# Shaping a minibinder for a Mesotoga P-loop protein

The target is the CR006 P-loop domain-containing protein from Mesotoga, or possibly one domain of it. Its site combines a largely hydrophobic helical surface with neighbouring strands and loops.

Target sequence: MICTHNIDFFETDTKKHAKGGSFIVDFRRVEPIFCDSCGKNLMEGVSDYSALVAWKTSEDGTVVEDVYFACKGDECDRKMSSVYGPTSWEDVSDLAIPAVFIDWMLSIMTKLHDGHTYSDKAFEKIILLAANLSNVVTREMTEAEEKRFRNLQEINNY

Starting binder, 80 residues in length: MFDKFDFLLEMLEEALDEAGGRNGKIVPLANALQFFVLAVMKAKSPEERKEILEEGEEIVEEAKEILEEVAEEDDDDDDD

Predicted complex (target, then binder):
């Protein structure tokens, strides 16, 4: 069910868009993400891109059960790895590149369409990260970022 | 029912038409995904969430095409 109050929200943003090309959603009122080991505000260092997001998937690969955030480095990363065991992970500095962020979001949407799910807690963390990065990634890429994106595509493809 | 994604898709297409080149298209695409993220966060039921995800397929297809354009190495005439 789509609520009529949600329609009012979209109409407001449409008016902002009418004067300048693309429109912008402002997520700056969202709580930042914090390192799950030491409690550091990881969004203060976004320009340094010094954080990891990691996730633990169920044995059959269809559910992301847990997500954590950690400072990059031996202490916080190692501590969280010892708590959760083997996980997949991404470097938040890469996710702060617009094309990489978009590709990451598309991967999430595709998995949801294919019937993969997140636990409620994992989903909240993923969406919180996406909301925090959204103000950083709604921009054109630099040439260095374009090159990094292309390198990442080549590595992932082989 | 008023379909909120009709507005989003229309605005996205207009912004993509106005964008200056492949890198410029990243901005409206990221913005459309931000609205999609917000809609998913506010979904009140599993049925509403699924409906939002089904509407998002068009955004996925456009985004894949744009990312393929960005992933192509730009044949800059200055490479020589």
């Amino acid at each position: 069910m789509i609520c009529t109050h949600n329609i009012d929200f979209f109409e407001t943003d449409t008016k902002k868009h009418a004067k300048g090309g693309s429109f912008i959603v402002d997520f700056r009122r969202v709580e930042p993400i914090f390192c799950d080991s030491c409690g550091k505000n990881l969004m203060e260092g976004v320009s340094d891109y010094s954080a990891l997001v990691a996730w633990k998937t169920s044995e059959d690969g269809t559910v992301v059960e847990d997500v954590y955030f950690a400072c990059k480095g031996d202490e916080c990363d190692r501590k969280m790895s010892s708590v959760y065991g083997p996980t997949s992970w991404e470097d938040v500095s890469d996710l702060a590149i617009p094309a990489v962020f978009i590709d990451w979001m598309l991967s999430i949407m595709t998995k949801l369409h294919d019937g993969h799910t997140y636990s409620d807690k994992a989903f909240e963390k993923i969406i919180l990260l996406a909301a925090n990065l959204s103000n950083v990634v709604t921009r054109e890429m630099t040439e260095a970022e374009e090159k990094r994106f292309r390198n990442l595509q080549e590595i992932n493809n082989y | 029912m008023f379909d909120k994604f009709d507005f989003l898709l229309e605005m996205l297409e207009e912004a993509l038409d106005e964008a200056g080149g492949r890198n410029g298209k990243i901005v409206p695409l990221a913005n459309a995904l931000q609205f999609f993220v917000l809609a998913v966060m506010k979904a009140k039921s599993p049925e509403e969430r699924k409906e939002i995800l089904e509407e998002g397929e068009e955004i996925v297809e456009e985004a894949k095409e744009i990312l393929e354009e960005v992933a192509e190495e730009d044949d800059d005439d200055d490479d020589d």

The binder has three helices, and the second supplies most of the contacts. Each candidate edits the best design so far, the incumbent. Every structure and outcome here is computed, and none is measured.

## 1. Met11Leu/Asn31Tyr

Met11Leu/Asn31Tyr is predicted to be severely damaging. Both original residues, on binder helices 1 and 2, rest against target Phe23, but the edited binder has no reliable placement. Tyrosine may be too bulky here, though neither edit is tested alone.

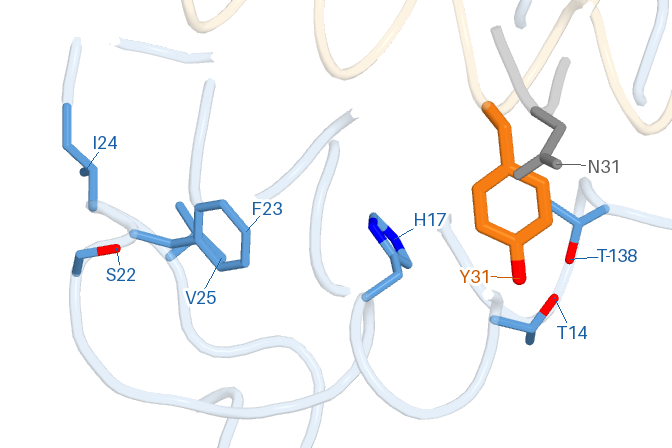
Asn31Tyr near target Phe23, Val25 and Thr138, with the old side chain gray, the new one orange and target residues blue. Dashes in these pictures mark polar contacts in a single prediction; some don't hold up in repeat predictions, and the text doesn't count them.

## 2. Glu54Asp/Val60Met

With Glu54Asp/Val60Met, both on helix 3, the modelled interaction gets stronger. Methionine keeps valine's contacts with target Leu106 and Met109, and its longer, flexible chain may fit this greasy patch better. Asp54 grazes target His113, whereas glutamate had no consistent partner. The credit cannot be divided, and both edits enter the incumbent.

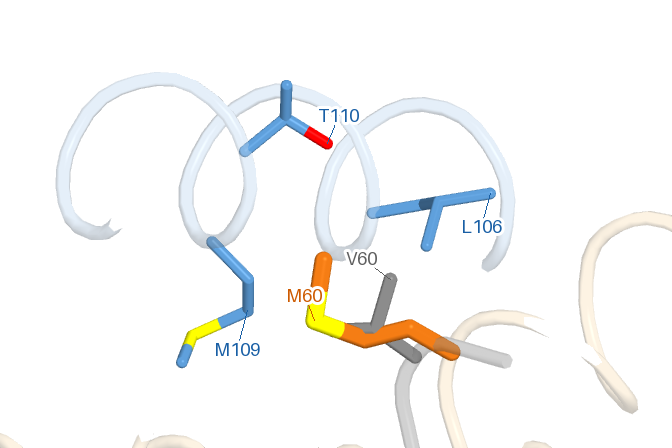
Val60Met beside target Leu106, Met109 and Thr110.

## 3. Ala71Val

Ala71Val is predicted to destabilize the complex. In the loop after helix 3, alanine brushes target Phe149, Arg150 and Gln153, while valine settles against Phe149 and Gln153. Elsewhere, binder Glu57 loses its hydrogen bond to target His113, so the local gain may come at a wider cost.

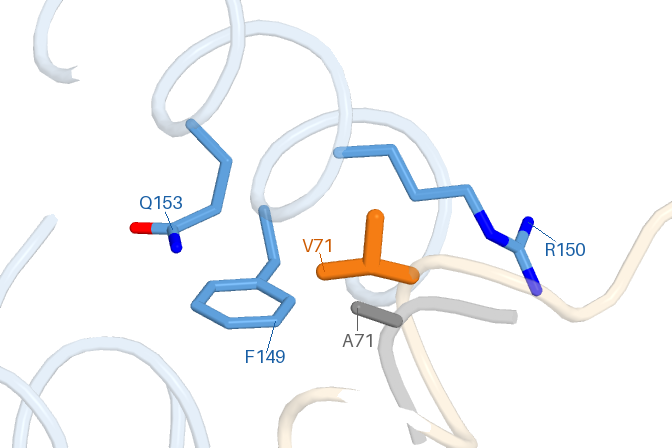
Ala71Val with target Phe149, Arg150 and Gln153.

## 4. Ala30Leu/Leu33Lys

Ala30Leu/Leu33Lys makes the modelled interaction much weaker. Both helix 2 positions give up target Ile102 as the binder shifts. Leu30 finds no lasting partner, while Lys33 lies against target Met105 and hydrogen-bonds to Thr138 and the Ser134 backbone. Those bonds may not repay the cost of burying a charge, and crowding at position 30 could also contribute.

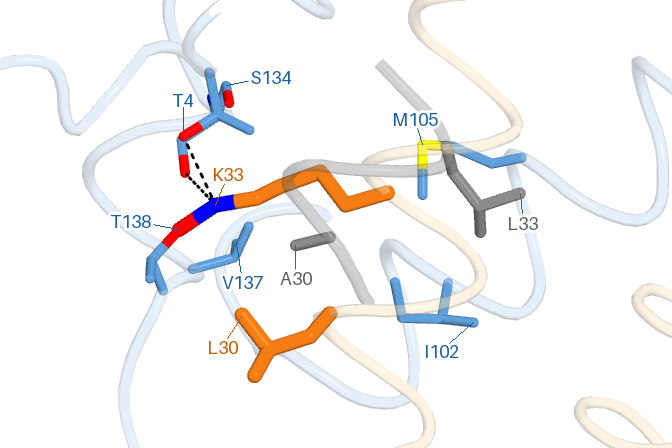
Ala30Leu/Leu33Lys among target Ile102, Met105, Ser134 and Thr138.

## 5. Val27Phe/Phe35Asn

Val27Phe/Phe35Asn, on helix 2, is predicted to destabilize the complex greatly. The binder moves, although position 27 still meets target Thr138 and Arg139. Phe35 covers target Thr14, Phe23 and Val25, whereas the small, polar asparagine only skims Phe23. Losing that aromatic cover is a plausible cause, but is not isolated.

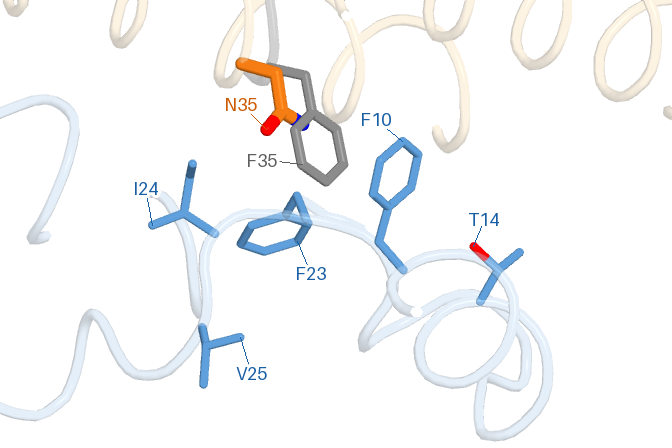
Phe35Asn facing target Thr14, Phe23 and Val25.

## 6. Leu29Glu

Leu29Glu is predicted to be highly damaging. This helix 2 leucine leans on target Ile102, and with glutamate no convincing bound arrangement emerges. A carboxylate is probably a poor substitute beside a hydrocarbon side chain that offers it no hydrogen bonds.

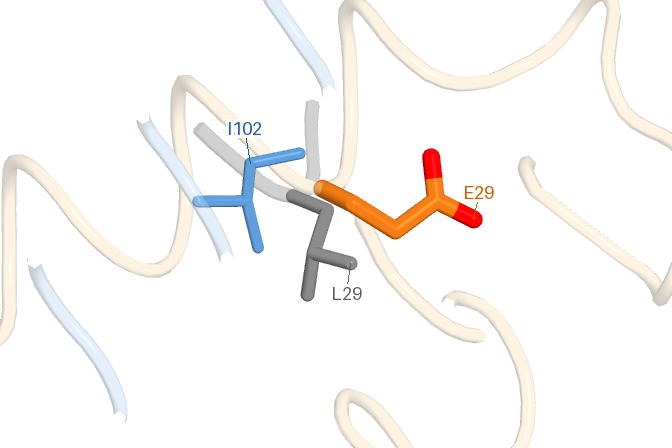
Leu29Glu next to target Ile102.

## 7. Met41Tyr

With Met41Tyr, the modelled interaction gets much stronger. Tyrosine preserves this helix 2 position's packing against target Phe123 and Ile127 and adds a hydrogen bond to the backbone of target Cys3. A ring with a polar tip appears well suited to a hydrophobic patch with polar groups nearby. This candidate becomes the incumbent.

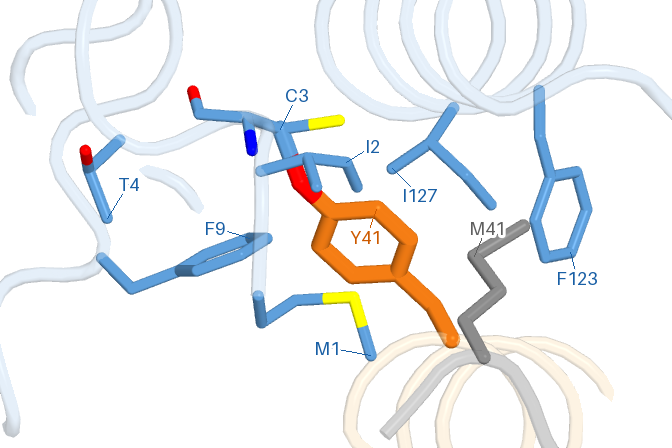
Met41Tyr with target Cys3, Phe123 and Ile127.

## 8. Asn31Thr/Gln34Ile/Asp77Lys

Asn31Thr/Gln34Ile/Asp77Lys is predicted to be tolerated, with little net change. On helix 2, Ile34 gives up glutamine's hydrogen bonds to target Ser134 and Thr138 and swaps target Val25 for Phe27. Thr31 sits more firmly on target Phe23, and tail position 77 stays unengaged. New packing may offset the lost bonds. The incumbent stays.

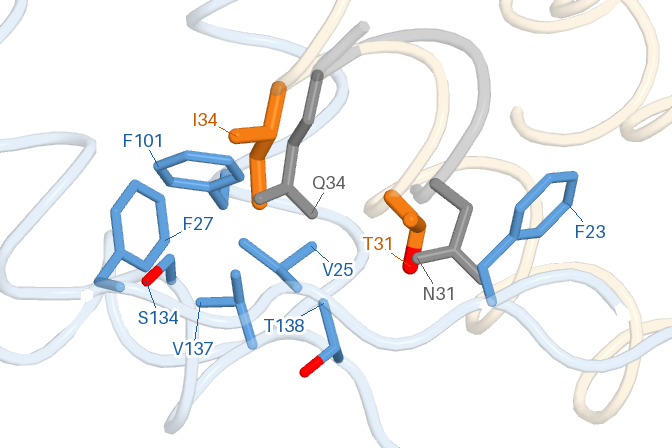
Asn31Thr/Gln34Ile near target Phe23, Phe27, Phe101 and Ser134.

## 9. Lys64Gln/Glu72Gly

Lys64Gln/Glu72Gly leaves the modelled interaction weaker. Gln64, on helix 3, makes fuller contact with target Leu106 than lysine does, but loop position 72 loses its backbone hydrogen bond to target Arg150. Glycine has the atoms to form that bond, so its greater flexibility may be loosening the loop.

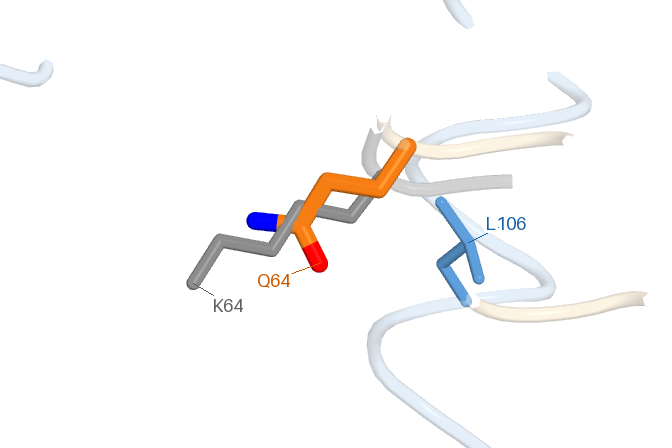
Lys64Gln beside target Leu106.

## 10. Leu38Ile

Leu38Ile is predicted to be damaging. Leucine reaches from helix 2 to target Phe9 and Phe27, whereas isoleucine meets Ile127 instead. The two have the same size and similar hydrophobicity, which suggests that the position of the branch matters against these aromatic rings.

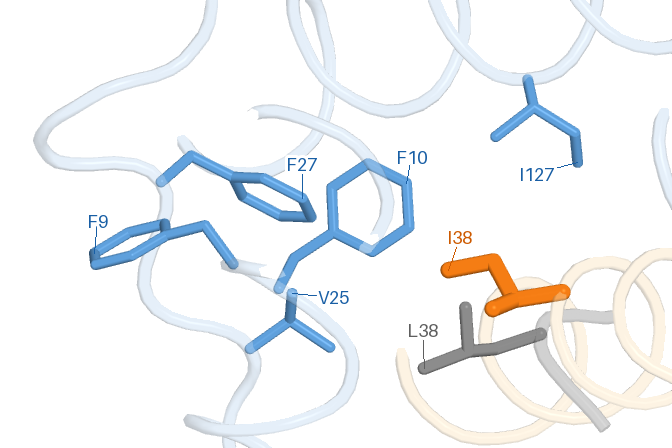
Leu38Ile among target Phe9, Phe27 and Ile127.

## 11. Phe36Trp

Phe36Trp is predicted to destabilize the complex sharply. Either ring on helix 2 contacts target Met109. However, binder Gln34 loses its hold on target Val25 and its bond to Thr138, and binder Asp54 loses a bond to target His113. In this incumbent, the larger ring may disturb the surrounding fit.

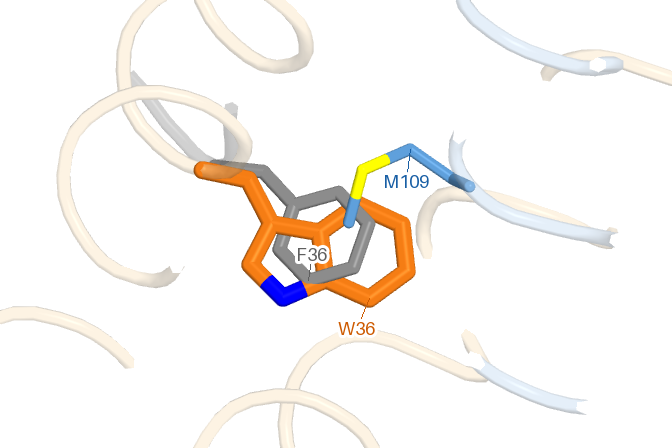
Phe36Trp next to target Met109.

## 12. Leu8His/Asn31Phe/Glu73His

The modelled interaction gets weaker with Leu8His/Asn31Phe/Glu73His. Position 8, on helix 1, leaves target Phe23, and loop position 73 loses a faint contact with target Arg150. Phe31 presses on target Thr138, which asparagine only brushes, and the binder repositions. Lost leucine packing or added bulk at position 31 could be responsible.

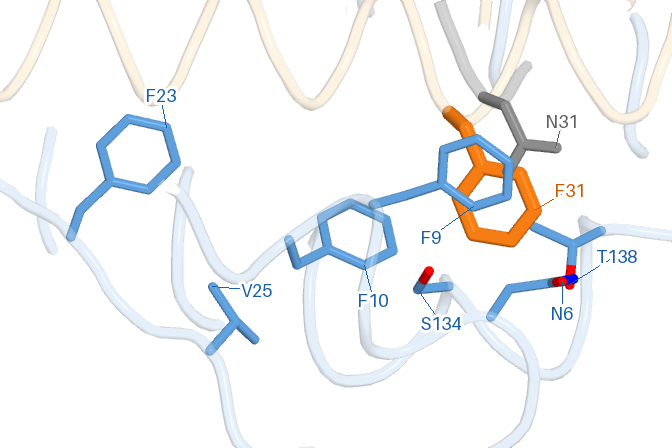
Asn31Phe near target Phe23, Val25 and Thr138.

## 13. Ile26Gly

Ile26Gly is predicted to be very damaging. Early in helix 2, isoleucine spans target Pro98, Ala99, Ile102 and Met141. Glycine retains only a trace of contact with Ile102, and the binder is displaced. The edit probably leaves a hydrophobic gap and may also loosen the helix.

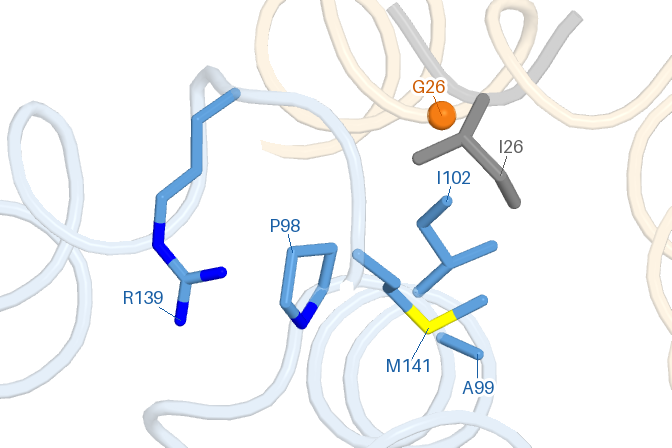
Ile26Gly with target Pro98, Ala99, Ile102 and Met141.

## 14. Gln34Ile/Val37Ala/Ala71Pro

Gln34Ile/Val37Ala/Ala71Pro is predicted to stabilize the complex, and all three edits join the incumbent. Ile34 again drops glutamine's hydrogen bonds and sits against target Phe27, Phe101 and Ser134. Further along helix 2, Ala37 keeps target Met109 but releases Met105. Pro71 replaces alanine's glancing contacts with packing against target Glu146 and Arg150, perhaps steadying the loop in a way valine cannot.

Elsewhere, binder Arg22 gains a salt bridge to target Glu146, and binder Tyr41 a hydrogen bond to target Glu124. No single edit can claim the improvement.

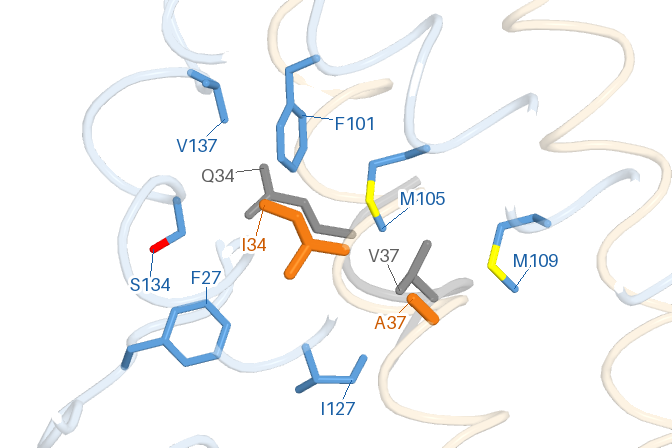
Gln34Ile/Val37Ala among target Phe27, Phe101, Met105, Met109 and Ser134.

## 15. Phe36Trp

On the updated incumbent, Phe36Trp is predicted to be tolerated, with no clear gain, so it is not kept. Both rings still meet target Met109, and that contact does not explain the contrast with candidate 11. Perhaps the smaller neighbour, binder Ala37, leaves room to adjust, although positions 34 and 71 have changed too.

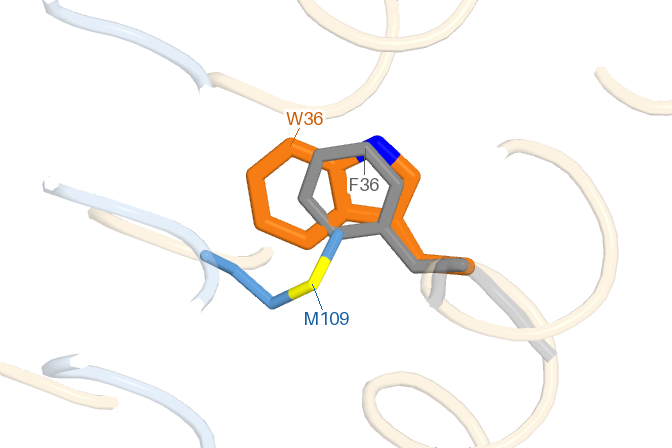
Phe36Trp alongside target Met109.

## 16. Ala30Tyr/Tyr41Lys/Glu57Gln

With Ala30Tyr/Tyr41Lys/Glu57Gln, the modelled interaction gets far weaker. Tyr30 leaves target Ile102, bonds to the Ala130 backbone and takes up Phe101 and Ser134. Binder Ile34 loses those same two partners, which suggests crowding. Lys41 lacks tyrosine's contact with target Ile127 and its hydrogen bond to Glu124, while Gln57 on helix 3 scarcely reaches target His113. Any of these changes could contribute.

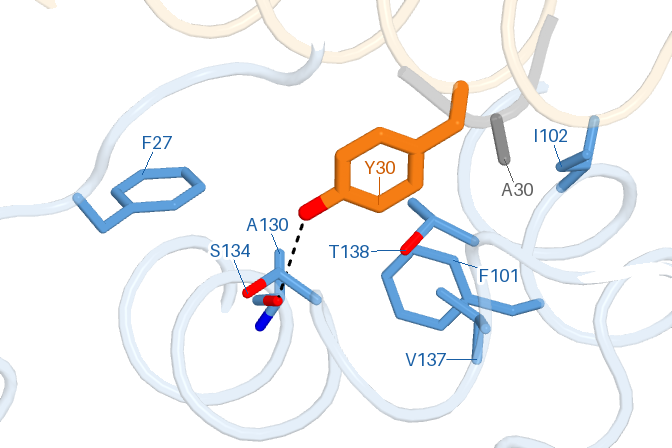
Ala30Tyr near target Phe101, Ile102, Ala130 and Ser134.

## 17. Ala37Arg

Ala37Arg is predicted to destabilize the complex severely. Alanine tucks against target Met109, whereas the arginine variant cannot be placed with confidence. Both valine and alanine fit here, so a long, charged side chain probably suits neither the space nor its hydrophobic lining.

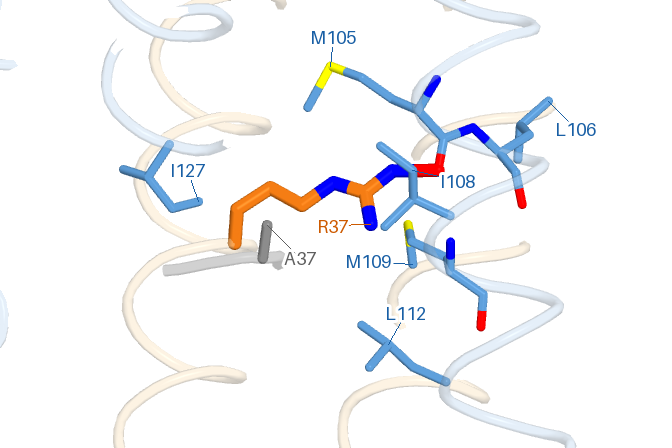
Ala37Arg among target Met105, Ile108, Met109 and Ile127.

## 18. Asn23Lys/Val27Thr/Lys64Phe

Asn23Lys/Val27Thr/Lys64Phe is predicted to be tolerated, leaving the incumbent in place. On helix 2, Lys23 keeps target Glu140 but loses asparagine's bond to the Met141 backbone. Thr27 trades some of valine's packing for a bond to the backbone of target Arg139, and Phe64 engages target Leu106 more fully than lysine. Gains and losses appear to cancel.

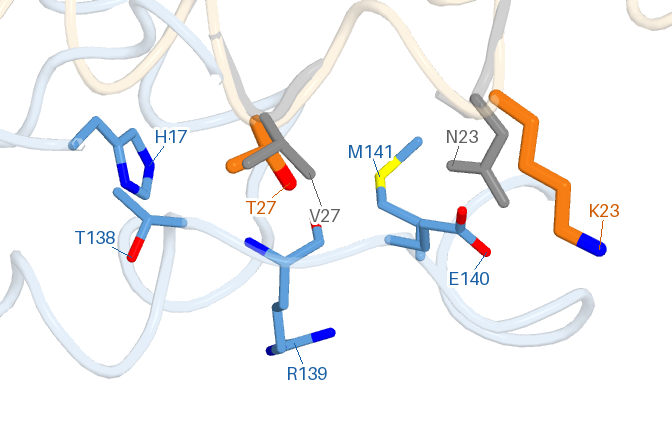
Asn23Lys/Val27Thr beside target Thr138, Arg139, Glu140 and Met141.

## The resulting design

Candidate 14 is the best overall. It carries Gln34Ile/Val37Ala/Met41Tyr/Glu54Asp/Val60Met/Ala71Pro, its interface is confidently predicted, and its modelled interaction is much stronger than that of the starting binder.

Final sequence: MFDKFDFLLEMLEEALDEAGGRNGKIVPLANALIFFALAVYKAKSPEERKEILDEGEEIMEEAKEILEEVPEEDDDDDDD

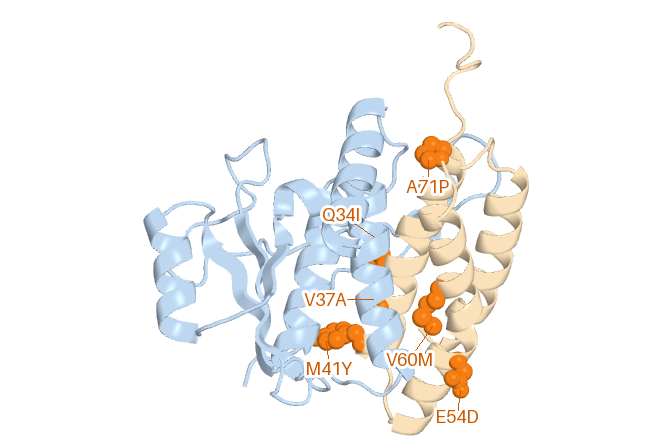
The whole final complex, with the target pale blue, the binder pale orange and side chains that differ from the start as orange spheres.

## What this target wants from a binder

The predictions favor a closely fitted hydrophobic face on helix 2. Binder Ile26, Leu29 and Leu33 supply aliphatic side chains around target Ile102, Phe35 covers target Phe23 and Val25, and Leu38 suits target Phe9 and Phe27 better than isoleucine does. The clearest single gain is binder Tyr41, whose ring lies on target Phe123 and Ile127 while its hydroxyl can reach a polar partner.

Between the larger side chains, the predictions favor small residues at binder positions 30 and 37. Ile34 against the target's aromatic rings, Met60 over target Leu106 and Met109, and Pro71 in the binder loop also belong to the preferred design, though each has support only in combination with other edits.

The predictions argue against charge in the hydrophobic face, as in Leu29Glu and Ala37Arg, and against removing the side chain at position 26. Bulky residues at binder positions 30 and 31 appear only in candidates that fare worse, always alongside other edits. Phenylalanine is the safer choice at position 36, where tryptophan is predicted to be either neutral or severely damaging, depending on the rest of the binder.